Nanobody replacements at the surface of a bacterial cupin

The surface in question belongs to a cupin domain-containing protein from Pseudomonadota and is made of β-strands and their neighbouring loops. The binder is a 116-residue nanobody, numbered sequentially like the target, without antibody numbering conventions. All structures and binding outcomes here are computed, not measured.

Target: MALQHAQSGEIIRPLSAEPQAELRSQALVSTPSLEIMRLVLKAGHVVPSHAVAGPITIHCLQGVIEVQAEGRWQRLHNNELMYLAENAEHALQVIADTVTLVTIQRLPRGF

Starting nanobody: EVQLQASGGGLVQAGGSLRLSCAASRSIFSINTMGWYRQAPGKQRELVASINSGGYTEYPDSVKGRFAISRDNAENTVYLQMNSLKPEDTAVYYCNTWSYVEGRFWGQGTQVTVSS

Predicted starting complex, target first:
């Protein structure tokens, strides 16, 4: 395994970086059923409209982002979180430099 | 934006092996899932292997045990080792990358033909 992800029971510190490293976008947890991504994005960044199969949360830790869902843009500030149901189309727009957590529950495929 | 270049296809007899390579134009392994897909004429493109940022792999039953995806972070390259090839594996094989931040990008395909 080339990338280091948190194991069950390990503490994640999403606002911290390794010494002498910049904080960057990275998957922090990635399992068959769950992904937690830290996004580190500059103001002006746009994530185009898309959907994921499972439900998600978008949790702004620092900065300001806007999320387009259900036909409207809504702003998330520090420590605000939005839940989106499975298959909900959404887009993101970064208003002020952000560290944001996105948690995705992966739905099982019919195997 | 990332550019992907797939190579390694060719003609092989049934029971044989091939190794496909997909080189990325920059480092992509911190948040991306890499995948191999195939499309035979008249059919929909289907997943044959994926590897996520954590190294977890996924295969459909049709290739499980015969195909193996791997990656080389130093070379920014993902591989598909295809063993015990069957005529039904004949297709154009595509690699891609996906991330929540950037969406999905595809490489150009490489033809694999398995003769009986």
């Amino acid at each position: 395994m080339a990338l280091q992800h948190a194991q069950s029971g390990e503490i994640i510190r999403p606002l911290s970086a390794e010494p002498q490293a910049e904080l960057r976008s990275q998957a922090l947890v990635s399992t068959p059923s769950l992904e937690i991504m830290r996004l580190v994005l500059k103001a002006g960044h746009v994530v185009p409209s898309h959907a994921v199969a499972g439900p998600i949360t978008i949790h702004c830790l620092q900065g300001v982002i806007e999320v387009q869902a259900e036909g409207r843009w809504q702003r998330l500030h520090n420590n605000e979180l939005m839940y989106l149901a499975e298959n909900a189309e959404h887009a993101l727009q970064v208003i002020a430099d952000t560290v944001t957590l996105v948690t995705i529950q992966r739905l099982p495929r019919g195997f | 934006e990332v550019q992907l270049q797939a190579s390694g296809g060719g003609l092989v007899q049934a029971g044989g092996s091939l190794r496909l390579s997909c080189a990325a134009s920059r480092s992509i392994f911190s948040i991306n899932t890499m995948g191999w897909y195939r499309q035979a004429p008249g059919k929909q493109r289907e997943l044959v292997a994926s590897i996520n940022s954590g190294g977890y792999t996924e295969y459909p039953d049709s290739v499980k045990g015969r195909f193996a995806i791997s990656r080389d972070n130093a070379e920014n390259t993902v591989y598909l080792q295809m063993n015990s090839l069957k005529p039904e594996d004949t297709a154009v094989y595509y690699c891609n990358t996906w991330s929540y931040v950037e969406g999905r990008f595809w490489g150009q395909g490489t033809q694999v033909t398995v003769s009986s």

The starting nanobody, which the model cannot place confidently on the target, is our first working design. Every replacement is in the binder.

1. In this binder, G54S+Y100A is predicted to reduce binding. Serine adds a side chain to a CDR2 glycine, while alanine strips an aromatic ring from CDR3. Neither version docks reliably, so contacts cannot explain the drop, and the working design stands.

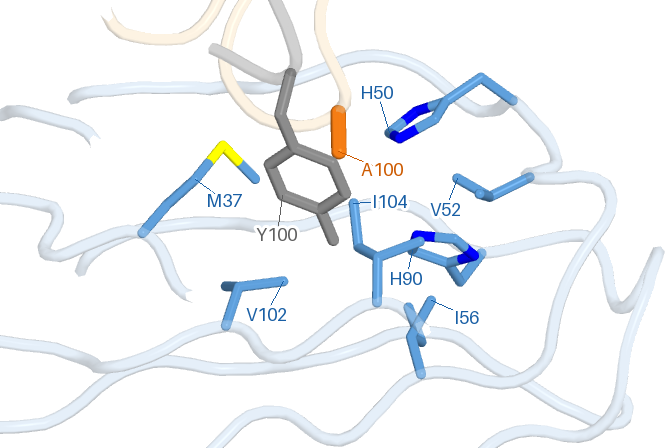
Y100A near target M37, H50 and H90, with the old side chain gray, the new one orange and target residues blue. The close-ups each come from a single predicted structure, whose polar contacts are dashed; the text counts only contacts that most of the models share.

2. According to the structural model, S53I+Y100A decreases binding. The same CDR3 truncation now accompanies a branched hydrocarbon in place of a CDR2 hydroxyl. Y100A is common to both losses, but without a dependable pose or a separate test we cannot blame it.

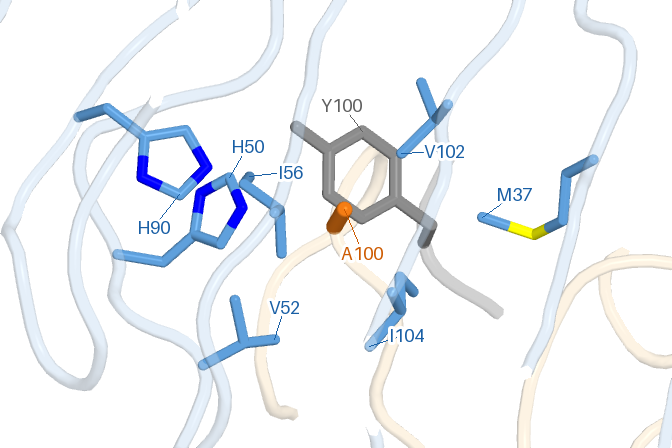
Y100A with target H50, V52, I56 and H90.

3. Set against the working design, W98Y+V101H is predicted to outperform it, and both CDR3 replacements are carried forward. A credible pose now emerges. Binder Y98 only grazes target V52, while H101 rests on target L39 and L41 and makes a backbone hydrogen bond to H45. Histidine has the fuller set of contacts, though either change could be responsible.

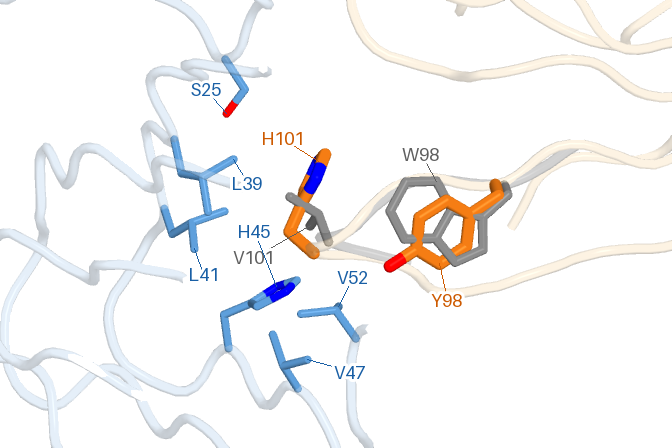
W98Y+V101H with target L39, L41, H45 and V52.

4. For this binder, F29Y+H101Y is expected to hinder binding severely. F29, in CDR1, merely brushes target L3, whereas H101 holds the contacts with target L39, L41 and H45. The variant has no reliable placement. A larger ring may fit poorly at 101, but the added hydroxyl at 29 could also matter.

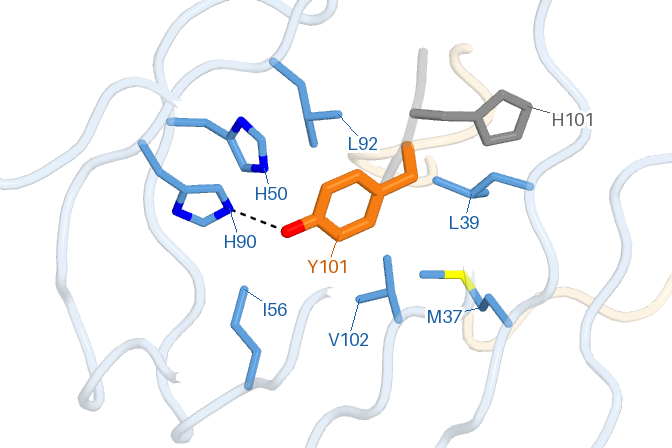
H101Y with target M37, L39, H50 and H90.

5. Our calculations indicate that Y59K+Y100R strongly disfavors complex formation. Y59, in CDR2, makes only glancing contact with target R109. Y100 occupies a pocket lined by target M37, L39, H50, V52, I56, H90, L92 and V102, and hydrogen-bonds to H90. The pose becomes uncertain, plausibly because a long cation suits neither the hydrophobic walls nor the histidines.

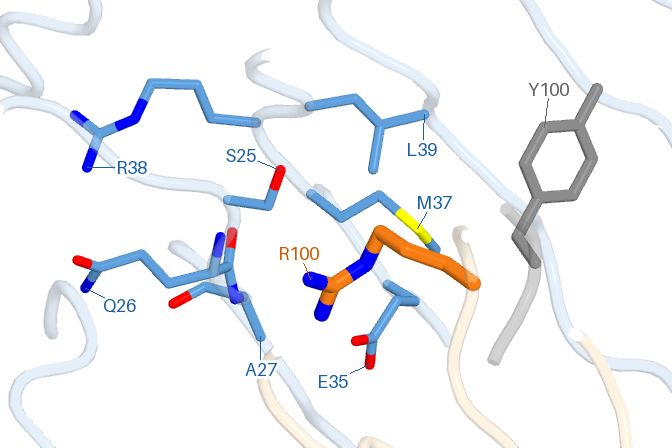
Y100R, laid onto the earlier design's pose, with target E35, M37 and L39.

6. In this binder, Y56K+Y100W is predicted to reduce binding sharply, leaving no convincing pose. Y56, in CDR2, lies against target P32, a ring-on-proline contact that flexible lysine would reproduce poorly. Tryptophan keeps position 100 aromatic, but is bulkier and lacks the hydroxyl that could pair with target H90.

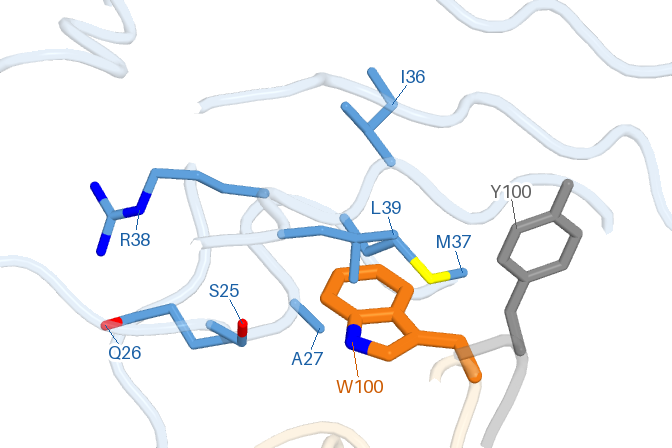
Y100W, laid onto the earlier design's pose, with target A27, M37 and L39.

7. According to the structural model, F29Y+Y100N greatly decreases binding, and docking is again unreliable. F29 has little contact to lose, while Y100 has a whole pocket. Asparagine can hydrogen-bond but may be too short to reach target H90. F29Y, however, has now appeared in two large losses and cannot be cleared.

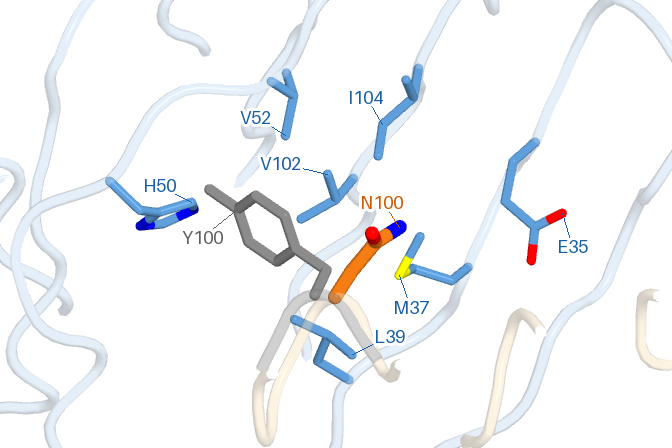
Y100N, laid onto the earlier design's pose, with target M37, H50 and V52.

8. Compared with the working design, F29W+Y100R is predicted to fall far short. It enlarges the ring that skims target L3 and again substitutes arginine for the pocket tyrosine. Losing the pose with two different partner replacements suggests that arginine is unwelcome there.

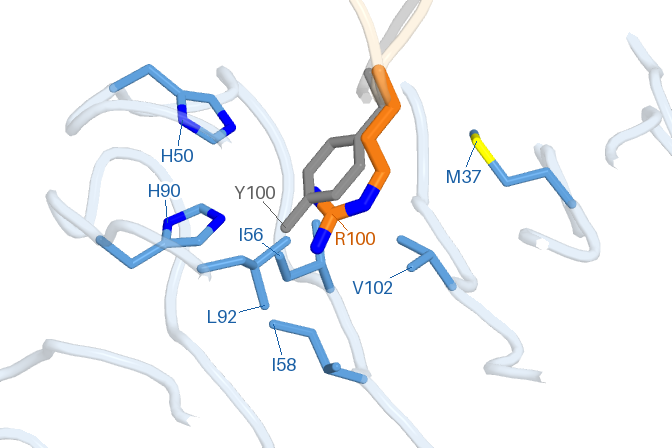
Y100R, laid onto the earlier design's pose, with target H50, I56, H90 and L92.

9. For this binder, Y59H+H101F is expected to hinder binding. Y59 is marginal, at target R109, so suspicion falls on position 101. Phenylalanine ought to suit target L39 and L41, and the bond to H45 uses backbone, yet no trustworthy pose remains. The contacts alone do not explain this.

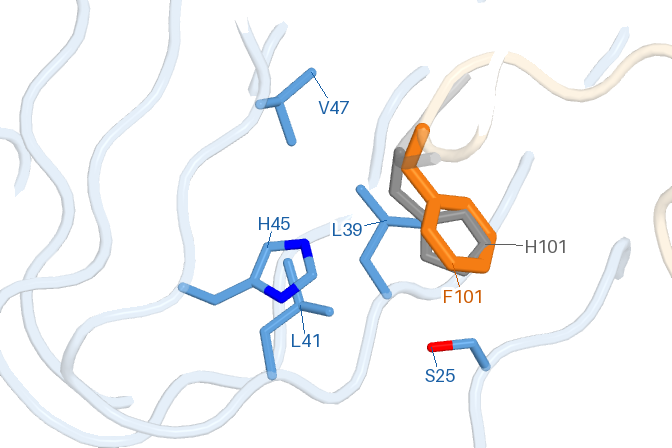
H101F with target L39, L41, H45 and V47.

10. Our calculations indicate that Y56I+Y100M heavily disfavors complex formation. Both positions remain hydrophobic, but the ring on target P32 is gone, and methionine cannot supply tyrosine's hydrogen bond to target H90. The model no longer settles on a placement, suggesting that hydrophobicity alone is insufficient at one or both sites.

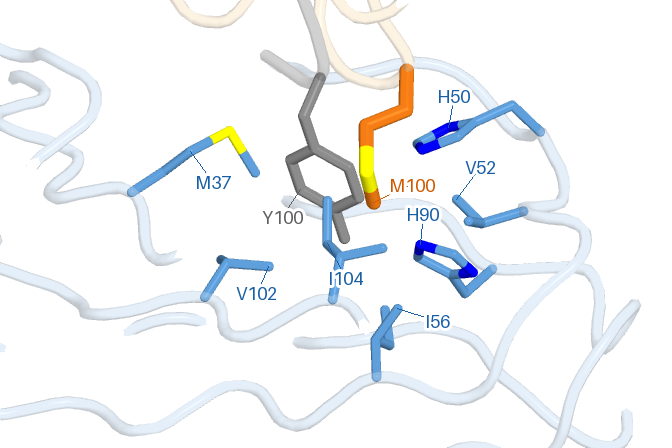
Y100M with target M37, H50, I56 and H90.

11. In this binder, Y56R+Y100F is predicted to reduce binding drastically, with no dependable pose. Phenylalanine removes only the hydroxyl at 100, which would neatly test the bond to target H90. Arginine displaces the ring on target P32 at the same time, however, so the cause stays open.

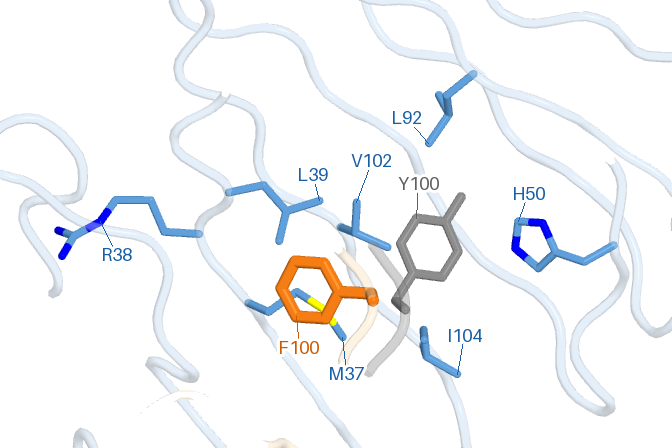
Y100F, laid onto the earlier design's pose, with target M37, L39 and H50.

12. According to the structural model, S53F+Y56S decreases binding by a wide margin. Binder S53 hydrogen-bonds to target S30 and E35, which a phenylalanine side chain cannot do, and serine at 56 offers little surface to target P32. The pose is lost even with CDR3 intact, implying that CDR2 matters in its own right.

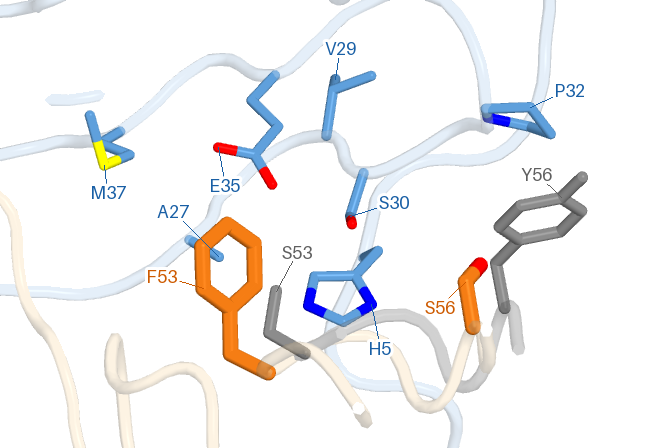
S53F+Y56S with target S30, P32 and E35.

13. Relative to the working design, G54W+Y56M is predicted to underperform badly. The backbone of binder G54 hydrogen-bonds to target S30, a close approach that tryptophan may obstruct, while methionine removes the ring from target P32. The variant cannot be placed with confidence, and the working design still carries only W98Y+V101H.

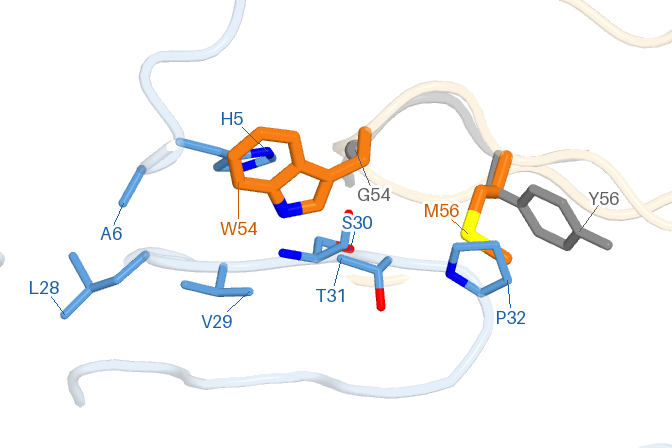
G54W+Y56M, laid onto the earlier design's pose, with target S30, T31 and P32.

14. For this binder, I31L+Y100E is expected to help binding greatly, and it becomes the working design. In CDR1, leucine keeps isoleucine's contacts with target S25 and Q26 and trades M37 for A27. E100 gives up some of tyrosine's packing, retaining target L39, H90, L92 and V102, but hydrogen-bonds to both H50 and H90. A carboxylate able to reach both histidines may offer what the other side chains tried here lack. The pose also shifts: binder T33 and framework Y37 now pack against target F111, with Y37 bonding to its backbone. Binder S30 loses a backbone bond to target A27, and H101 leaves target L39. The gain belongs to the pair and may owe much to this repositioning.

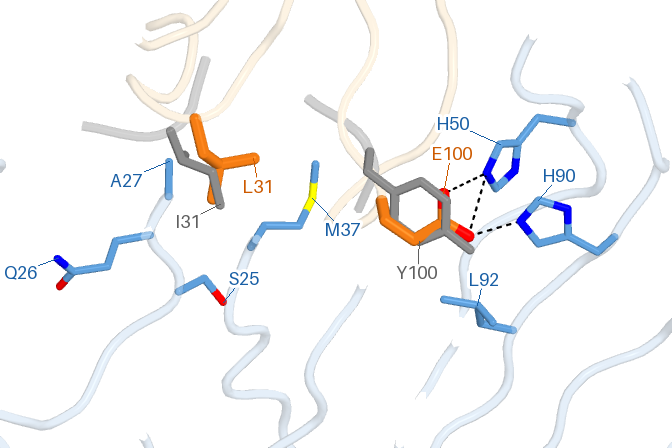
I31L+Y100E with target S25, Q26, A27, H50 and H90.

15. Our calculations indicate that Y98W+E102P strongly disfavors complex formation. Binder Y98 now nestles among target H50, V52, I104 and F111, whereas E102 only skirts target V47 and P48. Restoring tryptophan may crowd that niche, and proline may distort CDR3. Either could explain why the pose dissolves, and neither is kept.

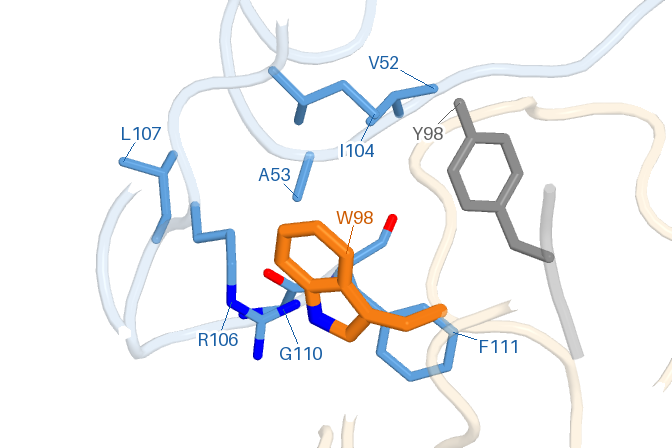
Y98W, laid onto the earlier design's pose, with target V52, I104 and F111.

16. In this binder, S53T+Y56W is predicted to boost binding, and both replacements are kept. Threonine preserves serine's hydrogen bonds to target S30 and E35, adding packing on A27 and a backbone bond to E35. Like tyrosine, W56 covers target T31 and P32, but it exchanges packing on target S30 for a hydrogen bond to that residue's backbone. Binder N52 gains packing on target E35, while L31 loses target A27 and H101 loses target S25. Both replacements seem to extend chemistry that already fits, though their shares cannot be separated.

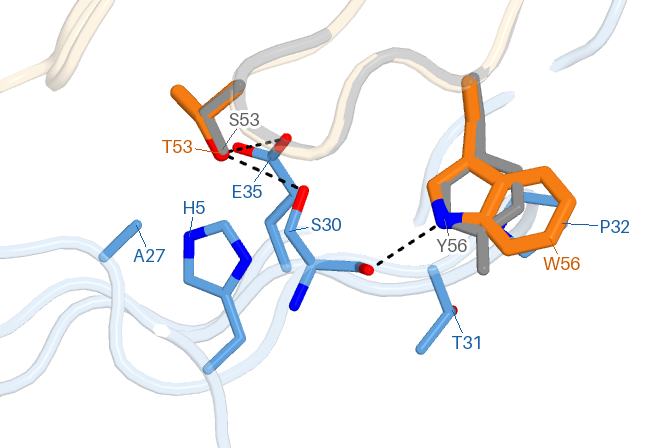
S53T+Y56W with target A27, S30, T31, P32 and E35.

The best design overall carries I31L+S53T+Y56W+W98Y+Y100E+V101H. It has a confidently modelled interface and is predicted to bind far better than the starting nanobody.

Its sequence: EVQLQASGGGLVQAGGSLRLSCAASRSIFSLNTMGWYRQAPGKQRELVASINTGGWTEYPDSVKGRFAISRDNAENTVYLQMNSLKPEDTAVYYCNTYSEHEGRFWGQGTQVTVSS

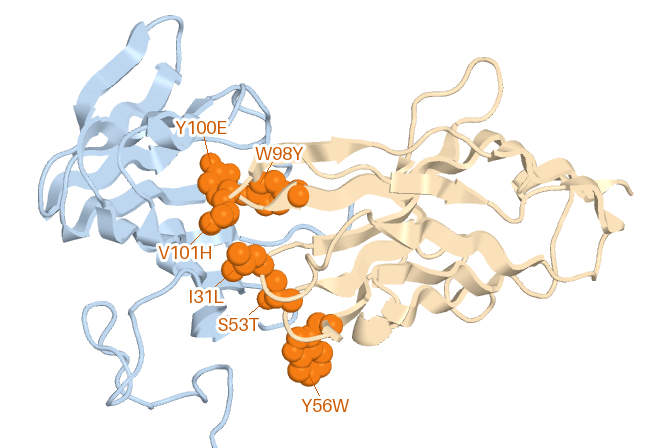
The whole final complex, with the target pale blue, the binder pale orange and side chains that differ from the start as orange spheres.

For this target, the predictions favor a binder that engages three regions. At the pocket, they favor glutamate at binder position 100, bonding to target H50 and H90, flanked by tyrosine at 98 against target V52 and I104 and histidine at 101 against target L41. Along target S25 to E35, they favor leucine at 31, asparagine at 52, a small hydroxyl side chain at 53, glycine at 54 and a hydrogen-bonding aromatic at 56. At the target's C-terminus, F111 is enclosed by binder T33, Y37, L47, S50, N96 and Y98, with Y37 and R104 bonding to its backbone.

Since replacements always come in pairs, the warnings are provisional. The predictions argue against cationic or purely hydrophobic side chains at 100, tryptophan at 98, larger rings at 101, proline at 102, bulky residues at 53 or 54, and giving up the aromatic ring at 56.